The target was a four helix bundle protein from Bacteroidota.

Target sequence: MASIECVEDLQVWQLARDLSFYVKKLTLKGPFLKHFKFSSQITSAAGSTMDNVAEGFERDGNKEFINFLNIAKGSNGEVRSQSYRALDWNYISAEEHEKVLVLTEKLKFKLQGLIRTLKNSGGKGYK

Starting minibinder sequence: DLNPFEGLTPEEFERLKESYKKATGQPDLSDDEFKKQVDESLKRGLTDKDFEQYLKIIDDAGLSKKSRKNAKVVVSLFYYLGPRPANQ

Predicted complex (target, then binder):
């Protein structure tokens, strides 16, 4: 049977990586890039989403994984909120903003489902 | 590793297979073909449609509470945590 053995296998990590990559791409535009504090903030929130998934996975036990997944879910929400400011300030187009909404919504759905599944697993190993 | 068939009695396995056969329109599916199809779908990654279909198959099989929960947990782990399907 298939197994889930390393961070790179994790769908939620892969989605967070996609989000982090896309956010970084957006920040490279002139006006967005020149707003250093904001560019740093949204890039950091996207990276935190990805890194907390990885950290939770590498620690022992479902309780720790759930804790870090909740942090990742919060960071994903920060990216979504910040994307509205990027739109309002004309740093990104409506189309670009919509893609961030799609990515963050999908990641939120997967994180919520995973957290629920781990809570219901009765300690069953995922590794 | 993760096994959705873990802990099933022979009767429960047969009921799960029959539910799967009905849902997928495969009346002549053997035990080995059934196991192989499930394993391959989990390795390939589950679409939203695949996941919904598996949950219905499990619910319709008349399994014990323990067996139903195990099967759902395994399928859910692959859906939420496992590989992304190529076409989703």
């Amino acid at each position: 049977m298939a197994s889930i053995e390393c961070v790179e296998d994790l769908q939620v990590w892969q989605l967070a990586r996609d989000l982090s990559f896309y956010v970084k791409k957006l920040t490279l535009k002139g006006p967005f890039l020149k707003h250093f504090k904001f560019s740093s903030q949204i890039t950091s929130a996207a990276g935190s989403t990805m890194d907390n998934v990885a950290e939770g996975f590498e620690r022992d036990g479902n309780k720790e994984f759930i804790n870090f997944l909740n942090i990742a879910k919060g960071s994903n929400g920060e990216v979504r909120s910040q994307s509205y400011r990027a739109l309002d300030w004309n740093y990104i187009s409506a189309e670009e903003h919509e893609k961030v909404l799609v990515l963050t919504e999908k990641l939120k759905f997967k994180l919520q489902g995973l957290i629920r599944t781990l809570k219901n697993s009765g300690g069953k190993g995922y590794k | 590793d993760l096994n959705p068939f873990e802990g099933l009695t022979p009767e429960e396995f047969e009921r799960l297979k029959e539910s799967y056969k009905k849902a997928t329109g495969q009346p002549d599916l053997s035990d080995d073909e059934f196991k192989k199809q499930v394993d391959e779908s989990l390795k390939r990654g589950l679409t939203d449609k695949d996941f919904e279909q598996y949950l219905k198959i499990i619910d319709d099989a008349g399994l014990s509470k323990k067996s139903r929960k195990n099967a759902k947990v395994v399928v859910s782990l692959f859906y939420y945590l496992g590989p992304r399907p190529a076409n989703q």

All structures and mutation effects described here were inferred from computational predictions, not measured.

For the first variant, R84F, binding to the target probably persisted unchanged. In a loop after the binder's helix 4, R84 had lain against target Q11 and Q14, hydrogen bonding to Q14 and forming a salt bridge with D18. Phenylalanine gave up both polar interactions but added contact with target L15, so nonpolar surface may have compensated for them. The starting design was kept.

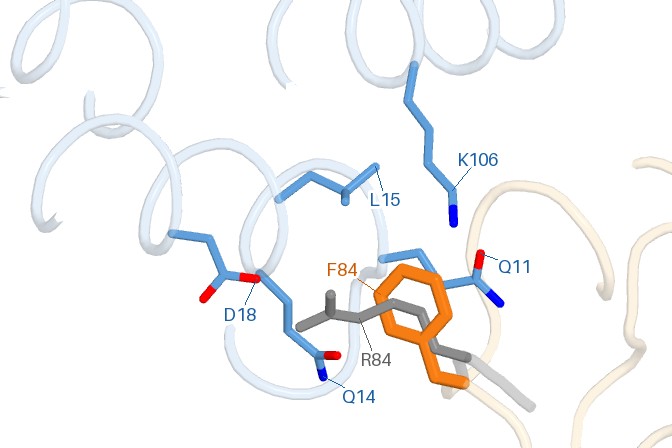
R84F beside target Q11, Q14, L15 and D18, with the old side chain in gray, the new one in orange and target residues in blue. Throughout, dashed lines are the polar contacts of just the one model drawn; the discussion ignores those that don't recur across predictions.

If tested, P4L with R84L should come out level with the starting design. The binder's N-terminal loop lost the contact between P4 and target M1, but binder D1 now met M1, and binder L2 made a backbone hydrogen bond with target A2. Leucine at 84 touched only target Q11, again suggesting that the arginine's polar interactions were dispensable. Neither mutation was retained.

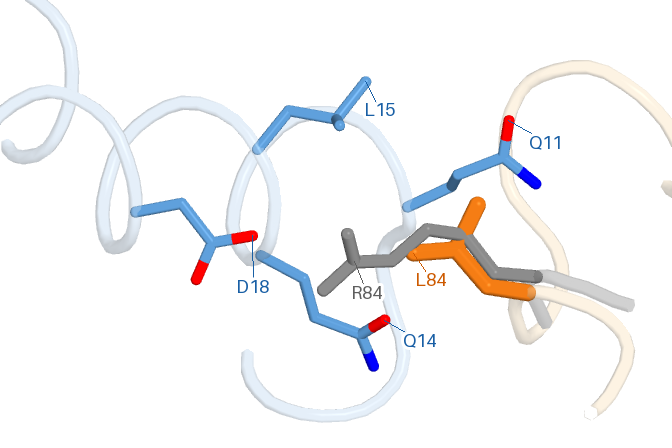
R84L with target Q11, Q14, L15 and D18.

D39F in the binder's helix 2 was expected to leave affinity intact. Aspartate and phenylalanine both rested against target M1, while binder P4 lost its contact there. A chain terminus is often mobile, and this one may have offered the ring little to grip. The mutation was set aside.

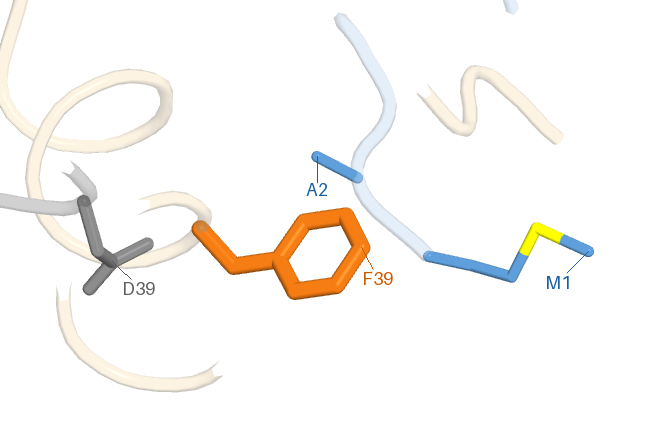
D39F next to target M1 and A2.

For the variant combining L42P and Y80A, binding probably deteriorated sharply. Binder L42 had only grazed target M1, whereas Y80, in helix 4, had covered target F109, K110, G113 and L114. Glycine leaves a hollow on a helix surface that suits an aromatic ring, and alanine could hardly fill it. Proline might also have disrupted binder helix 2. The variant could not be placed reliably on the target, and the two effects could not be separated.

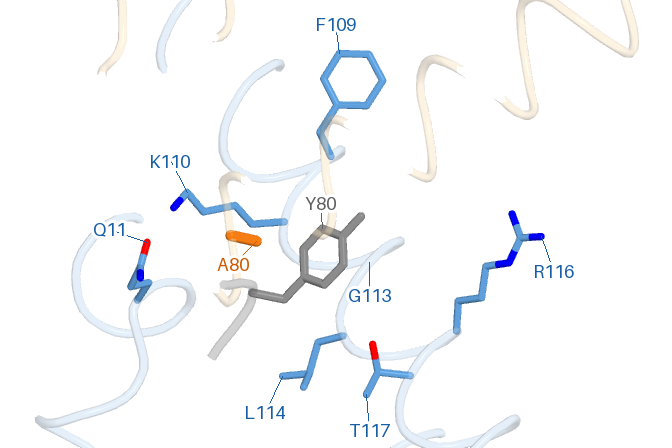
Y80A with target F109, K110, G113 and L114.

In a test, Y80W with L81Y should fall far behind the starting design. Binder L81 had nestled among target I4, L10, F65, L114 and Y126, its backbone hydrogen bonded to that of target Q11. Enlarging both it and its neighbour may have overfilled this largely hydrophobic site, although there was no trustworthy model of the complex to show a clash or implicate either mutation alone.

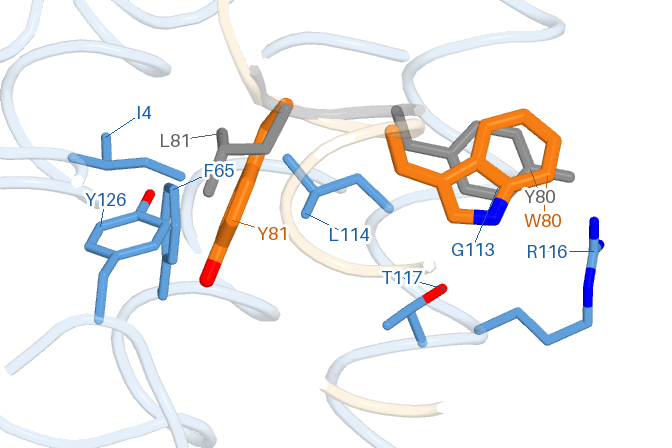
Y80W and L81Y among target I4, F65, G113, L114 and Y126.

V73N with R84Q was expected to preserve affinity. In binder helix 4, V73 had touched target S121 and K124; asparagine merely brushed T117, N120 and S121. Glutamine at 84 kept the contact with target Q11 and the hydrogen bond to Q14 without needing a charge. Elsewhere, binder L77 reached target Y126, and binder E6 lost its salt bridge to target K124. The valine seemed to contribute little, and neither mutation was carried forward.

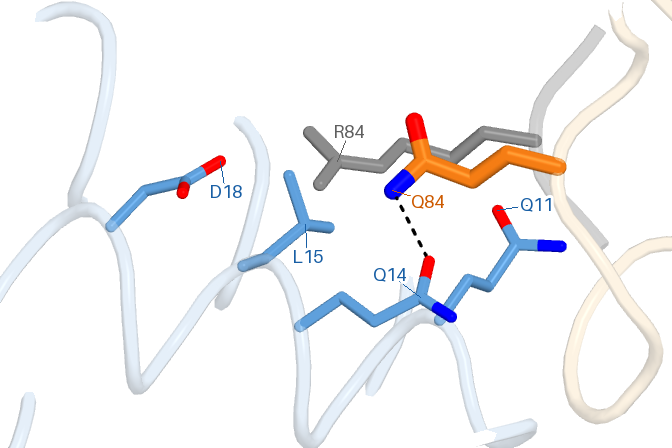
R84Q alongside target Q11, Q14, L15 and D18.

With L42V, binding probably stayed much the same. The shorter side chain in helix 2 exchanged a glancing contact with target M1 for a firmer one with A2. Meanwhile binder P4 and D39 came away from M1, and the salt bridge from binder E6 disappeared. These contacts appeared to rearrange at little net cost, and leucine was kept.

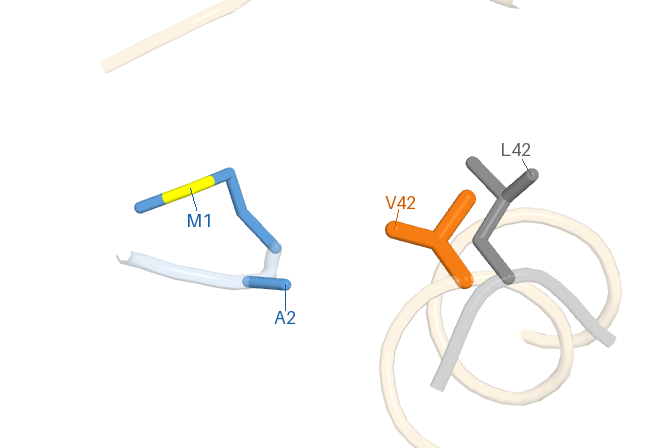
L42V near target M1 and A2.

If tested, K43I with Y79F should finish even with the starting design. Isoleucine in helix 2 met target A2 just as lysine had. In helix 4, phenylalanine preserved the contact with target F109 and the backbone hydrogen bond to Q11, adding another to K110. Neither the lysine's charge nor the tyrosine's hydroxyl seemed necessary, but the starting sequence remained the best design so far.

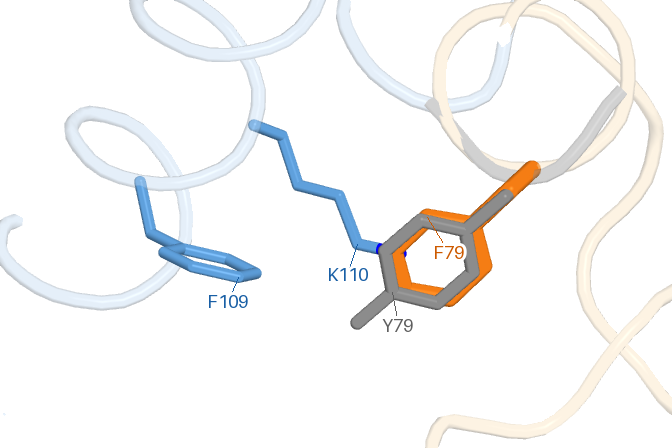
Y79F with target F109 and K110.

D59E in the binder was expected to raise affinity. This position in helix 3 made no persistent contact with the target as either aspartate or glutamate. A contact appeared between binder L2 and target I4, but the contacts did not clearly explain the gain. D59E was carried forward in the best design so far.

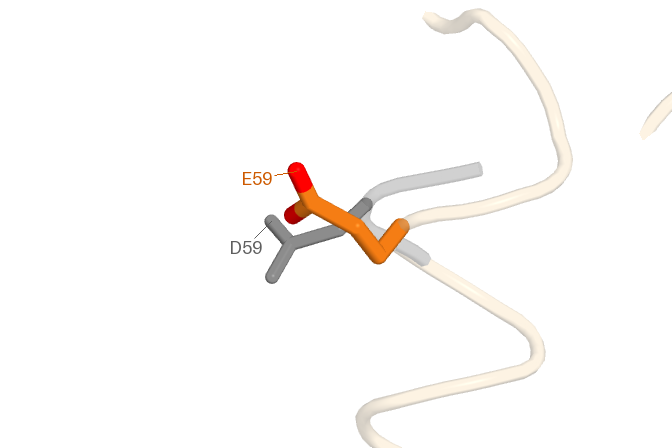
D59E in the binder, with no target residue near enough to be drawn.

When V74M was added to that design, binding probably weakened. V74 in helix 4 had leaned on target K124, whereas methionine found no lasting partner, and the binder shifted. New contacts formed, including a salt bridge from binder D48 to target K110, but binder L2, E6 and D39 lost theirs with target I4, K124 and M1, respectively. The longer side chain may have fitted poorly in the original arrangement, and valine stayed.

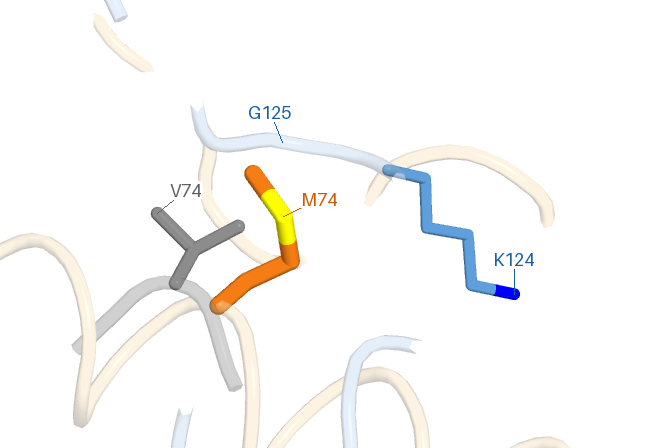
V74M beside target K124 and G125.

Put to a test, V73F should come out far ahead of the best design so far. Valine had touched only target S121 in that design, while phenylalanine spanned T117, S121 and K124, where the target's helix gave way to its C-terminal loop. Those residues are polar, but the threonine methyl group and lysine's aliphatic stem offer surface for a broad ring, which could explain a gain that the earlier asparagine variant had not shown. Binder L77 also switched from target T117 to I4, while binder K69 lost its hydrogen bond to target N120 and binder V74 left K124. V73F was kept alongside D59E.

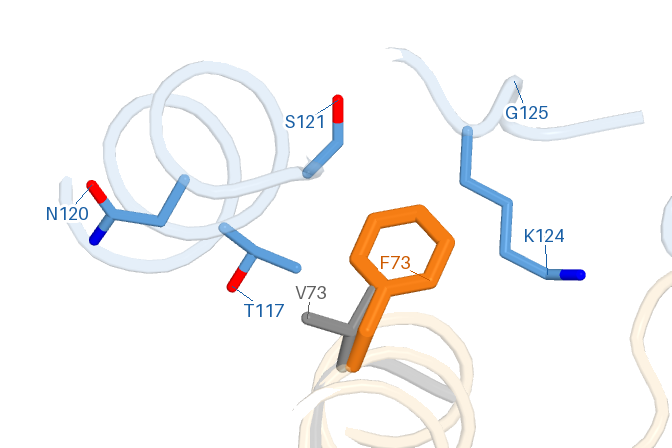
V73F with target T117, N120, S121 and K124.

L81Y, this time without Y80W, was expected to lower affinity severely. Tyrosine kept the backbone hydrogen bond with target Q11 and the contacts with I4, L10, F65 and L114, exchanging Y126 for F57. That similar set of neighbours did not itself account for the loss. Most plausibly, a pocket suited to leucine accommodated a rigid ring and its hydroxyl poorly. Leucine was retained.

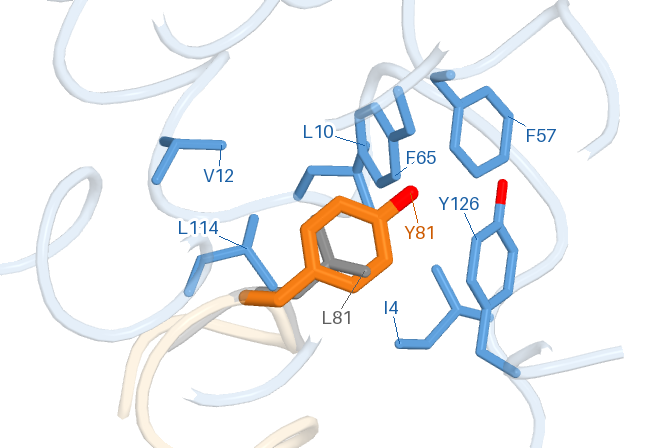
L81Y among target I4, L10, F57, F65, L114 and Y126.

For the L77V variant, binding probably held steady. L77 in helix 4 had sat against target I4 and Y126, whereas valine only skimmed those residues and T117. Binder L2 also lost touch with I4. Close packing at 77 therefore seemed of secondary importance, though shortening the side chain brought no advantage and was not adopted.

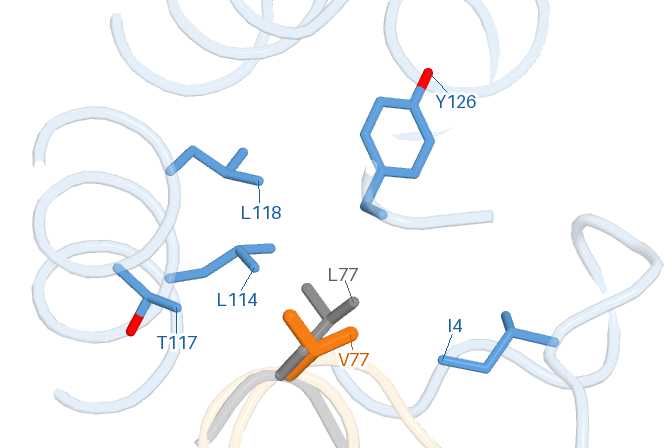
L77V with target I4, T117 and Y126.

If tested, K69H with R84M should outperform the best design so far. K69 in helix 4 had by then been only loosely near target N120 and G122; histidine restored a hydrogen bond to the N120 backbone and rested against S121. Methionine at 84 gave up the polar interactions with target Q14 and D18 and lay along Q11 and L15, a reasonable setting for a flexible nonpolar chain. The backbone of binder P83 also gained a hydrogen bond to Q11. Either mutation, or both, could have supplied the benefit, and both were carried forward.

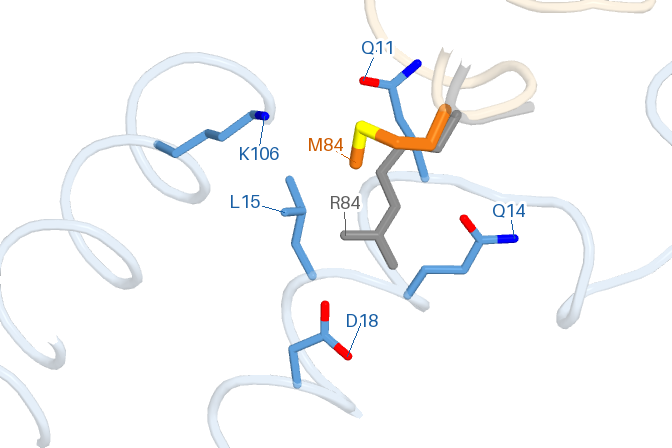
R84M beside target Q11, Q14, L15 and D18.

E6D with Y80S was expected to reduce affinity drastically. Binder E6 had formed a salt bridge with target K124, and Y80 had added a hydrogen bond to target R116 to its contacts around G113. No dependable binding mode emerged for the variant. Because earlier variants had lost that salt bridge without evident cost, removal of the ring was the likelier cause, although it was not isolated. Both mutations were dropped.

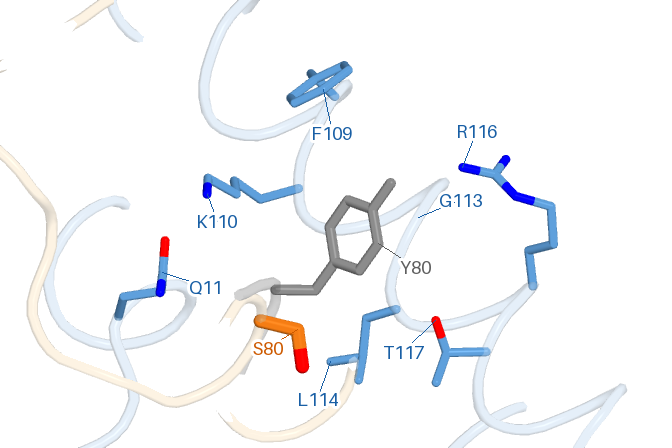
Y80S, with the variant laid onto the earlier design's pose, beside target F109, K110, G113, L114 and R116.

For the D39E variant, binding probably remained as it was. Glutamate still touched target M1 but lost the hydrogen bond that aspartate had been making to the A2 backbone. Binder L2 gained a backbone hydrogen bond with A2, while binder K43 lost contact with it. As with phenylalanine earlier, position 39 appeared tolerant, and aspartate stayed.

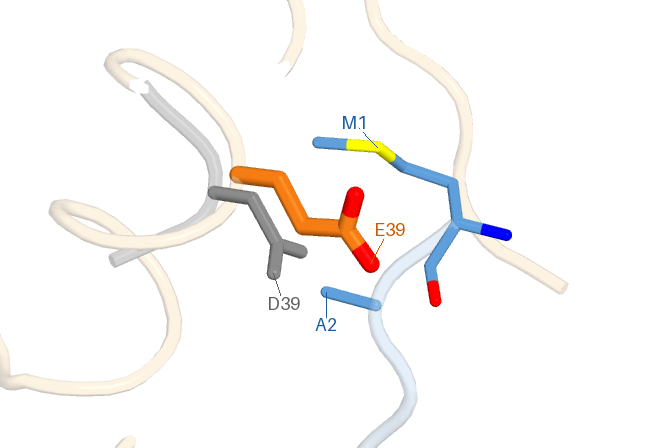
D39E next to target M1 and A2.

In a test, L81H should trail the best design so far by a wide margin. Leucine had still occupied the pocket of target I4, L10, F65, L114 and Y126, and with histidine the binder's placement became uncertain. Burying polar ring nitrogens is costly without hydrogen bond partners. Together with L81Y, this suggested a site that favored leucine's aliphatic shape over a ring bearing polar atoms.

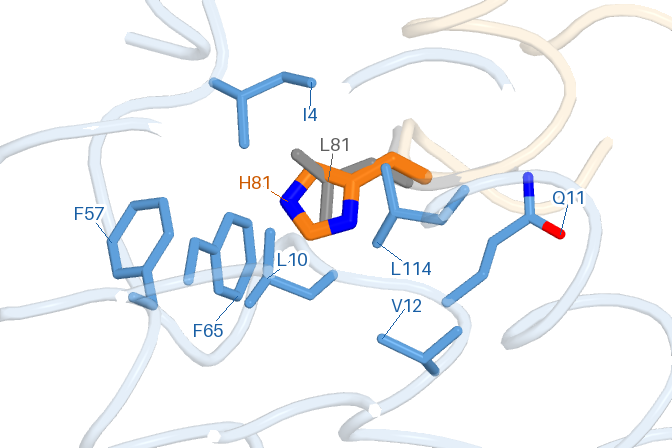
L81H among target I4, L10, F57, F65 and L114.

Y79Q in the binder was expected to lower affinity. Glutamine kept the backbone hydrogen bonds to target Q11 and K110, but both it and binder Y80 lost contact with target F109. Since the variant carrying phenylalanine had been tolerated, the useful feature at 79 was probably the aromatic ring against F109. Tyrosine was kept.

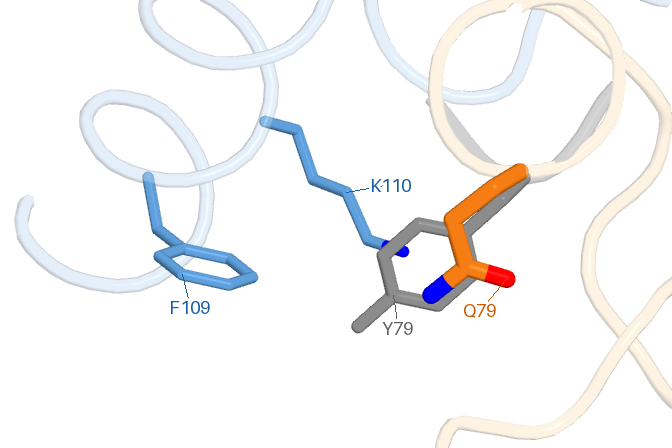
Y79Q with target F109 and K110.

The best design overall carried D59E, K69H, V73F and R84M. It was predicted to bind far better than the starting design, and its interface was modelled with confidence.

Final sequence: DLNPFEGLTPEEFERLKESYKKATGQPDLSDDEFKKQVDESLKRGLTDKDFEQYLKIIEDAGLSKKSRHNAKFVVSLFYYLGPMPANQ

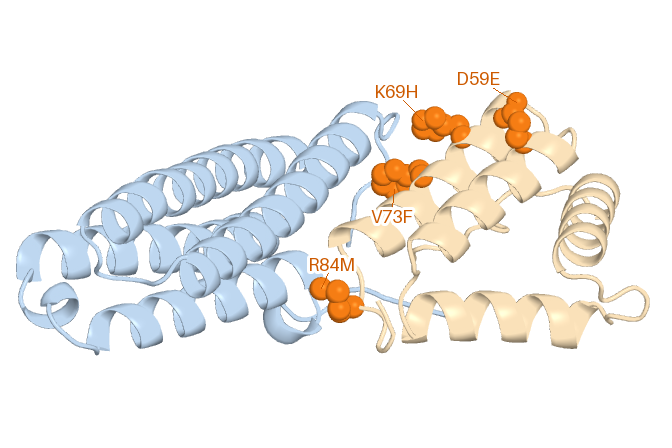
The final complex, with the target in pale blue, the binder in pale orange and the side chains that differ from the start as orange spheres.

The predictions favored a binder anchored by the end of helix 4: leucine at 81 in the target's hydrophobic pocket, tyrosine at 80 over target G113, and an aromatic ring at 79 against target F109, with the nearby binder backbone hydrogen bonded to target Q11. Phenylalanine at 73, spread across target T117, S121 and K124, gave the largest predicted gain from one mutation. Histidine at 69 and methionine at 84 were favored as a pair, and glutamate at 59 helped for no clear structural reason.

The predictions argued against polar rings at binder position 81, glutamine at 79 and methionine at 74. Variants replacing Y80 also fared very poorly, although each carried a second mutation. There was more freedom at 77 and in the binder residues facing the target's N-terminus, apart perhaps from proline within helix 2. Salt bridges to target D18 and K124 appeared optional, and predicted affinity seemed to depend mainly on well-fitted nonpolar and aromatic side chains along helix 4.